Scientist: What surface does this minibinder cover on the PE domain-containing protein from Nocardia?

Colleague: A mostly helical face with adjoining loops, mixing hydrophobic and acidic side chains. All structures and binding effects here are computed, not measured.

Scientist: The target is MAQKVTIDYGQADIAAFKQGALSGHIKFDPDVVDDMVRVYDDLIDGLQKEIKSIEKITNVNNFGGFPSTQQLAEGFGRKADEYATVLKQFVVGATQLQEAYLIAGGKIKDAEAKNAQLIRIAGEGNPAQ

The starting binder is ETFKDRVIDLFKRIVKASGIKPDEFEELFKNKTSSNSVEEVLDFFKDYLEKKKKKSNDFDDLVGFFLAFQIFFLAFLLLKLLIFKESQ

The two are predicted to dock like this:
């Protein structure tokens, strides 16, 4: 039975980093912060393109009816789906790192905008809370 | 030029900023990629991060931990990208 993969990419450690930035223990030059946010923007864009490519493969692999084809496509589809799920978690983590960098650079309004972006990316399938 | 190359470049820049000796890290990575499973490499980086986390017991060490964490984060991502794409 396939389970939804949740990797430990350091979610709690990122939260501790954000707290360190909020408390003033982690400070970076605003210009360095902008550079790192830009590099992580490129990373996120690349990850989202990879996720989209994987989702295309999963959708094309609708199973046609032969058991051997179904078994092969199911195995590939499960690995591809797990991989896409892992990449989505890296998108969340990278966005959280950008938020923490922005806080550490004193760019609180930009950090708030990044957090709003994160909530939109991570929670699109979850209607209520 | 490729997305993979840009991730590697970011990784190298963070390693340089962290003060971690590049040859120590490269030597381990070189030996692991030829014969080891993804799980073994990820376990190594997880153990490295946990060891670094223990040394970062106060706020003065939090920057060092953050830089080490980014190395783990990007190494983990790079391994997932390389293993999936190049094995296909």
């Amino acid at each position: 039975m396939a389970q939804k993969v949740t990797i430990d990419y350091g979610q709690a450690d990122i939260a501790a980093f954000k707290q360190g930035a909020l408390s003033g223990h982690i400070k970076f030059d605003p210009d360095v912060v902008d550079d790192m946010v830009r590099v992580y923007d490129d990373l996120i864009d690349g990850l989202q393109k990879e996720i989209k490519s994987i989702e295309k493969i999963t959708n094309v692999n609708n199973f046609g009816g032969f058991p051997s084809t179904q078994q092969l496509a199911e195995g590939f589809g499960r690995k591809a789906d797990e991989y896409a799920t892992v990449l989505k978690q890296f998108v969340v983590g990278a966005t959280q790192l950008q938020e923490a960098y922005l806080i550490a650079g004193g760019k609180i309004k930009d950090a708030e905008a990044k957090n709003a972006q994160l909530i939109r990316i991570a929670g699109e399938g979850n209607p209520a809370q | 030029e490729t997305f993979k190359d840009r991730v590697i470049d970011l990784f190298k820049r963070i390693v340089k900023a962290s003060g971690i000796k590049p040859d120590e890290f490269e030597e381990l990575f070189k030996n692991k990629t030829s014969s080891n499973s993804v799980e073994e490499v990820l376990d190594f980086f997880k153990d490295y991060l946990e060891k670094k986390k223990k040394k970062s017991n106060d706020f003065d060490d939090l920057v060092g931990f953050f830089l080490a964490f980014q190395i783990f984060f990007l190494a983990f991502l790079l391994l997932k990208l390389l293993i999936f794409k190049e094995s296909q």

How would binding shift if the binder took on K52I?

Colleague: It would likely weaken. This removes a charge from binder helix 3, but neither version settles into a reliable pose, so contacts cannot explain it.

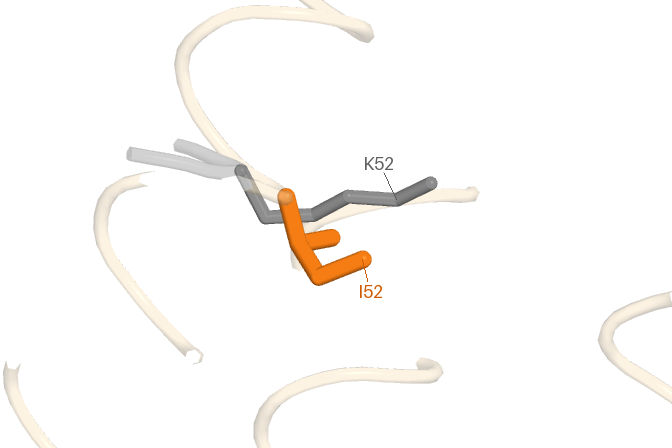
K52I, with the old binder laid onto the new pose and no target residue near enough to draw; close-ups show old side chains gray, new ones orange and target residues blue. In every panel, a dashed line is a polar contact in that particular model; the text follows the consensus of the predictions, so the two can differ.

Scientist: Should R6K/K53N/F66K go into affinity maturation?

Colleague: No, predicted binding suffers. The mutations span helices 1, 3 and 4, and with docking still uncertain, none can be singled out.

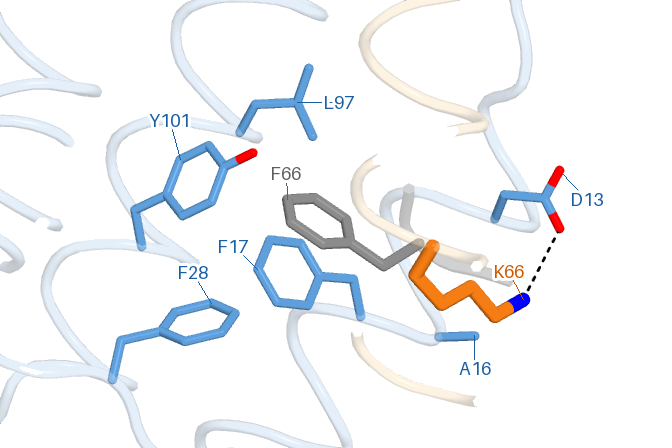
F66K, with target residues including Phe17, Phe28 and Tyr101.

Scientist: Is F66Y alone an improvement?

Colleague: No, it's a predicted setback. The ring gains a hydroxyl, but there is no dependable pose to interpret.

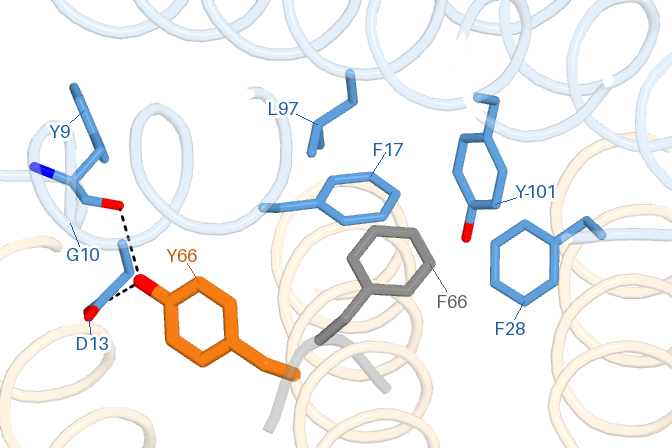
F66Y, with target residues including Phe17, Leu97 and Tyr101.

Scientist: How would binding respond to F3Y?

Colleague: It would probably weaken. The same chemical change in helix 1 leaves the binder's placement unresolved.

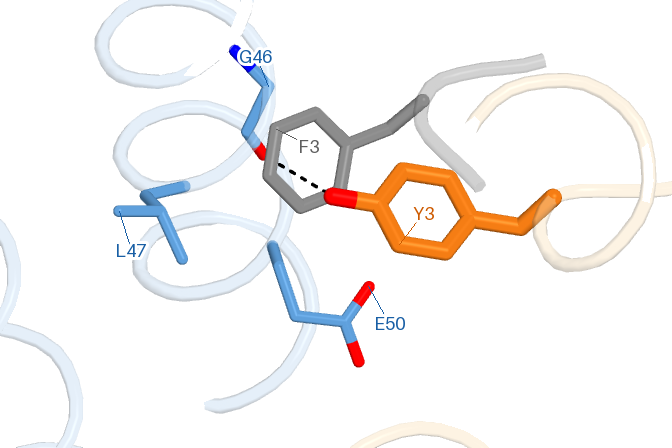
F3Y, with the old binder laid onto the new pose, beside target Gly46, Leu47 and Glu50.

Scientist: Does L81V belong in affinity maturation?

Colleague: No, it is expected to undermine binding. Valine generally suits helices less than leucine, though without a credible pose that is only a guess. The starting design remains the current lead.

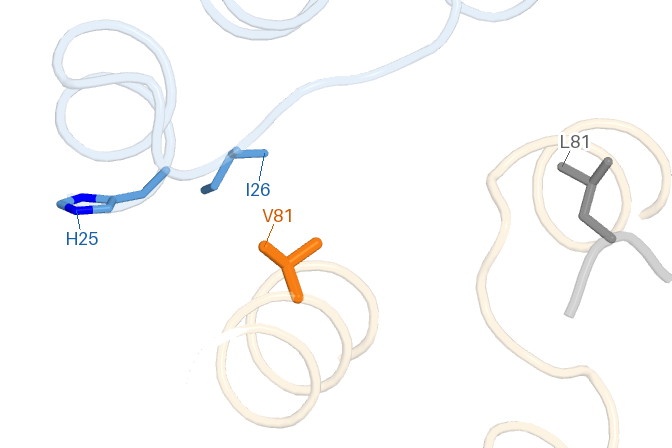
L81V, with the old binder laid onto the new pose, beside target His25 and Ile26.

Scientist: Does F25I improve on the current lead?

Colleague: Yes, it's a predicted improvement, and it carries forward. The binder now docks credibly, yet its Ile25, in helix 2, has no lasting target contact. The effect may be indirect, through the binder's own packing.

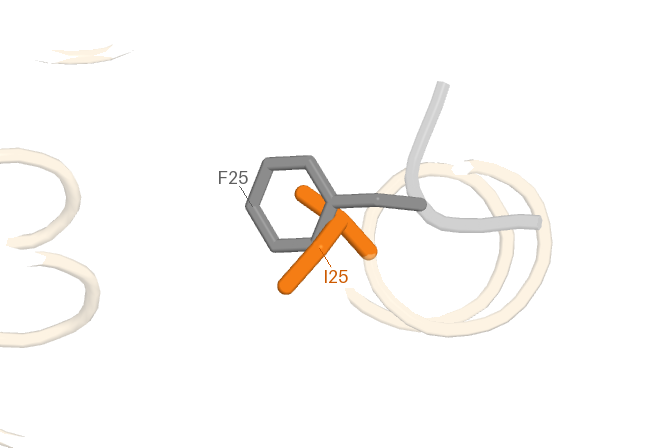
F25I, with no target residue near enough to draw.

Scientist: What would R6K/L10F/K53S do to binding?

Colleague: It would likely weaken sharply. In the current lead, binder Arg6 forms a salt bridge with target Asp42, Leu10 rests on target Val39 and Tyr40, and Lys53 grazes target Asp13. The variant loses its reliable pose. A ring at position 10 might crowd the interface, but this step cannot separate the mutations.

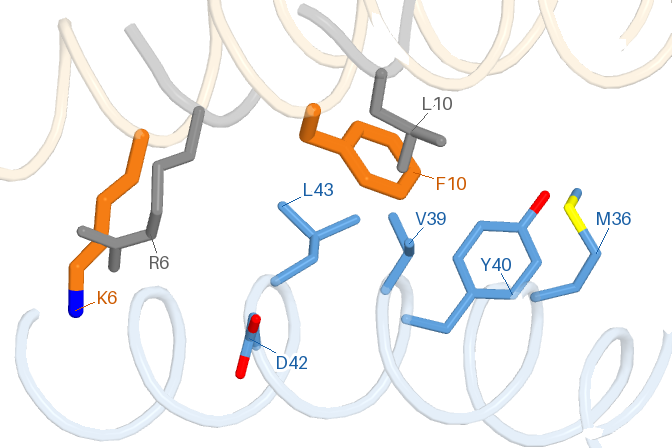
L10F and R6K, with target residues including Val39, Tyr40 and Asp42.

Scientist: Should F76Q go into affinity maturation?

Colleague: Yes, predicted binding rises greatly, so it joins the current lead. Both side chains lie against target Phe90, but helix 4 makes new contacts elsewhere: binder Phe65 with target Phe17, and Phe66 with target Ile14. Perhaps the slimmer, polar glutamine lets the helix seat better. The gain comes despite losing the Arg6 salt bridge and some leucine packing, and despite binder Glu50 approaching the similarly charged target Asp13.

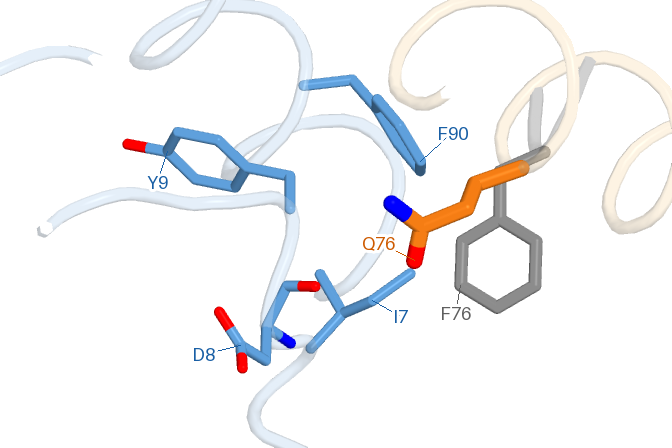
F76Q, with target Ile7, Asp8, Tyr9 and Phe90.

Scientist: Is A17M an improvement?

Colleague: No, it's predicted to be on par, and is not kept. Neither side chain at this helix 1 position steadily touches the target.

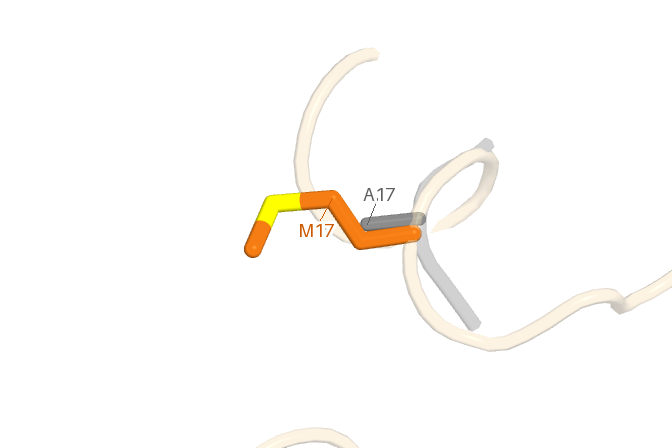
A17M, with no target residue near enough to draw.

Scientist: How would binding shift with E1D/F69S/F84H?

Colleague: It would probably strengthen, and all three carry forward. Binder position 1 stays off the interface. In helix 4, Phe69 presses on target Tyr9, Gly10, Asp13, Ile14 and Leu97, whereas serine only brushes part of that patch. His84 keeps target Tyr83 but loses Ala80.

Elsewhere, binder Lys46 gains a salt bridge to target Asp8, Leu49 reaches target Asp13 and Phe65 reaches target Ala16, while Phe66 leaves target Ile14. Less bulk may allow a better fit, though no single mutation earns the credit.

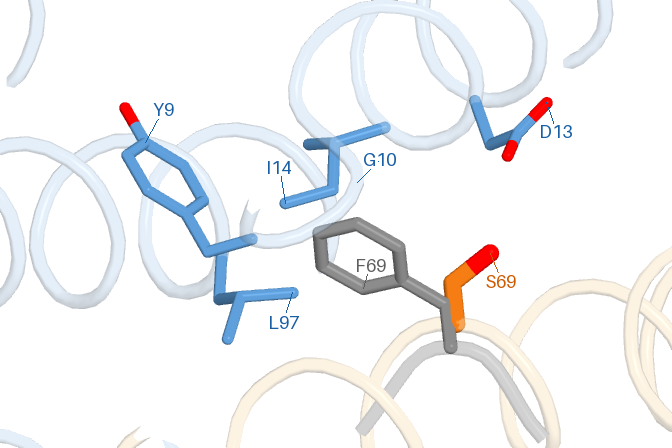
F69S, with target Tyr9, Gly10, Asp13, Ile14 and Leu97.

Scientist: Is F3P/R6N/F65K worth taking into affinity maturation?

Colleague: No, it seems to undermine binding in the prediction. Binder Phe3 covers target Leu43, Gly46 and Leu47, and proline loses Leu43. Asn6 touches target Asp42 and Leu43, where arginine only skims Asp42. Binder Phe65 spans target Asp13, Ala16 and Phe17, but lysine keeps only Asp13. Helix 1 gains packing around target Met36 and Val39, apparently too little to offset the lost rings and the broken salt bridges from binder Lys46 and Lys53 to target Asp8 and Asp13.

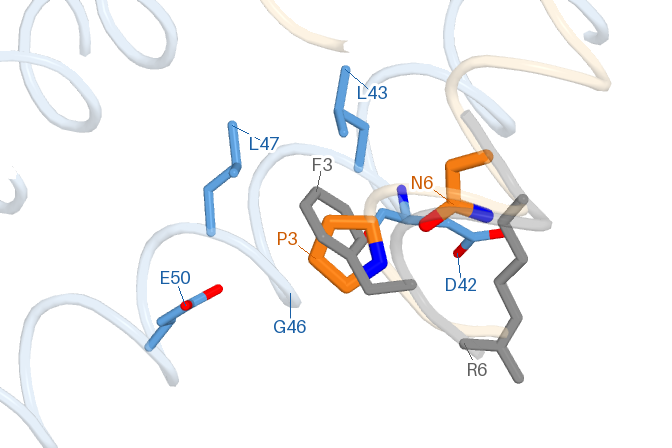
F3P and R6N, with target residues including Asp42, Leu43 and Leu47.

Scientist: Does F66E beat the current lead?

Colleague: No, it's a predicted step backward. Binder Phe66 sits among target Phe17, Phe28, Leu97, Ala100 and Tyr101. Glutamate keeps the aromatic neighbours and hydrogen-bonds to Tyr101, but loses Leu97 and Ala100, and nearby binder Leu62 and Val63 also lose packing. Burying a charge in this hydrophobic pocket probably costs more than the hydrogen bond repays.

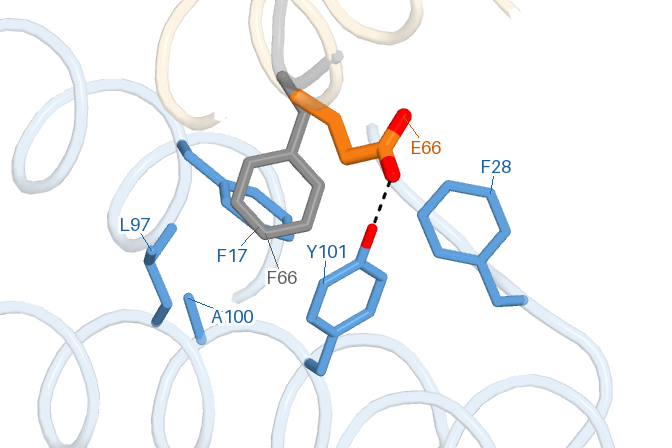
F66E, with target Phe17, Phe28, Leu97, Ala100 and Tyr101.

Scientist: What happens to binding with F66L/L77V/L81Y?

Colleague: It would likely fall steeply. Binder Leu66 reaches only target Phe17. Leu77 bridges target Leu43, Leu47 and Phe90, whereas valine keeps just Phe90. Position 81 stays marginal either way. Binder Leu62, Phe65 and Phe73 lose contacts too, suggesting that shorter side chains loosen helix 4, although each mutation's share is unknown.

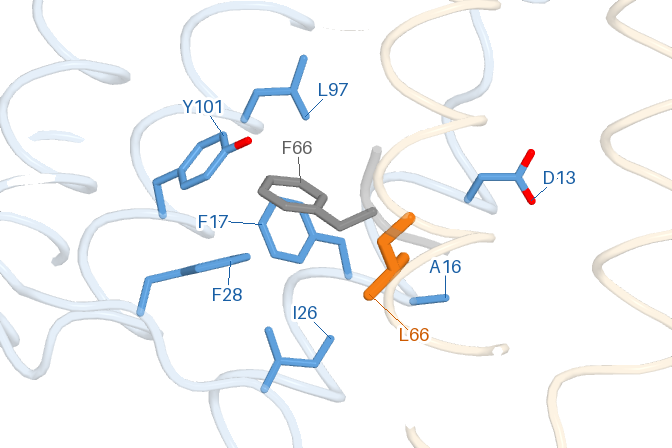
F66L, with target residues including Phe17, Phe28 and Leu97.

Scientist: Should F3M/K53N/F66L enter affinity maturation?

Colleague: No, predicted binding drops heavily. The binder gives up its rings at positions 3 and 66, along with the charge that pairs with target Asp13, and no trustworthy pose remains. Any of these losses could contribute.

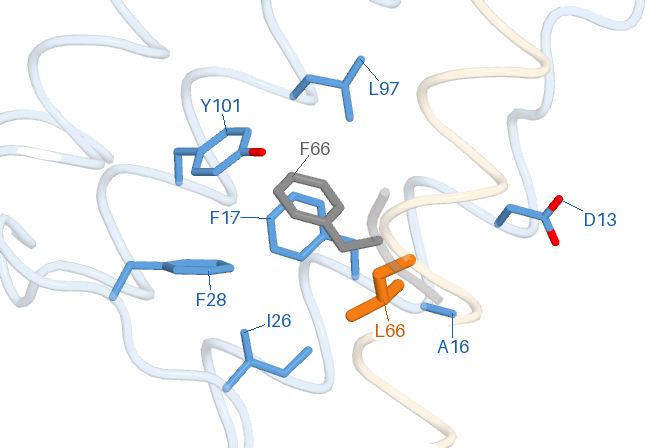
F66L, with target residues including Asp13, Phe17 and Tyr101.

Scientist: Is F65I/F66V/K80L an improvement?

Colleague: No, it's a large predicted setback. Binder Ile65 has no steady hold on the target. Val66 touches target Phe17, Ile26 and Phe28, but misses Leu97, Ala100 and Tyr101. Leu80 keeps target Phe90, trading Ile7 for Tyr83 and Val86. Hydrophobicity alone seems insufficient, perhaps because short, branched side chains lack the reach of rings.

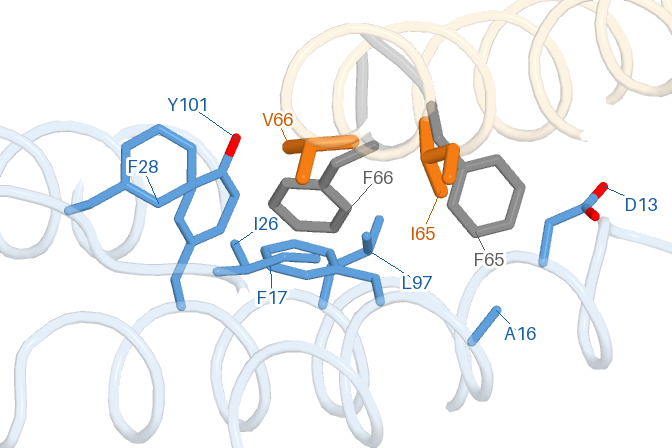
F66V and F65I, with target residues including Ala16, Phe17 and Phe28.

Scientist: How would binding shift with F65K alone?

Colleague: It would probably weaken greatly. Lysine again keeps target Asp13 but loses Ala16 and Phe17, and the salt bridges from binder Lys46 and Lys53 disappear. A few new contacts, including a hydrogen bond from binder Ser69 to the target Gly10 backbone, do not compensate. The ring seems more useful here than a positive charge, even beside an aspartate. The contacts do not settle why the loss is milder alongside F3P/R6N.

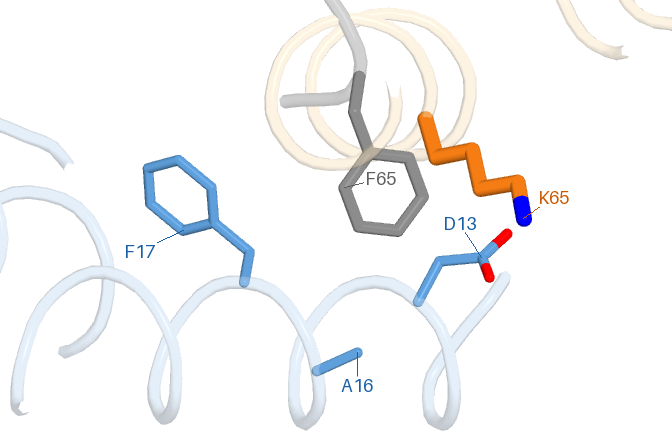
F65K, with target Asp13, Ala16 and Phe17.

Scientist: Which design comes out best?

Colleague: The one carrying E1D/F25I/F69S/F76Q/F84H, which has a confident modelled interface and is predicted to bind far better than the start: DTFKDRVIDLFKRIVKASGIKPDEIEELFKNKTSSNSVEEVLDFFKDYLEKKKKKSNDFDDLVGFFLASQIFFLAQLLLKLLIHKESQ

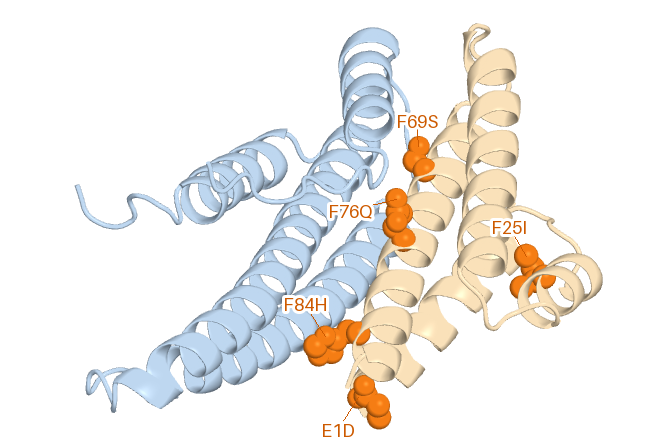
The final complex, with the target pale blue, the binder pale orange and side chains that differ from the start as orange spheres.

Scientist: So what does this target want from a binder?

Colleague: The predictions favor a hydrophobic helix 4 with well-placed polar residues. Binder Phe65 and Phe66 cover the patch around target Phe17, and have the clearest support from single mutations. Phe72 lies on the target's Asp8–Gly10 loop, while Phe73 and Leu77 cover target Leu43 and Phe90. Binder Gln70 hydrogen-bonds to target Tyr40 and Tyr101, and Gln76 to the target Asp8 backbone.

From helix 1, Phe3 and Leu10 add hydrophobic packing. Around the edge, binder Arg13, Lys46 and Lys53 pair with target Asp35, Asp8 and Asp13, respectively.

The predictions also favor glutamine over phenylalanine at binder position 76 and, less certainly, a small residue at 69. They argue against charges at 65 or 66 and, on evidence from combined mutations, against shrinking the hydrophobic side chains at 3, 65, 66 and 77.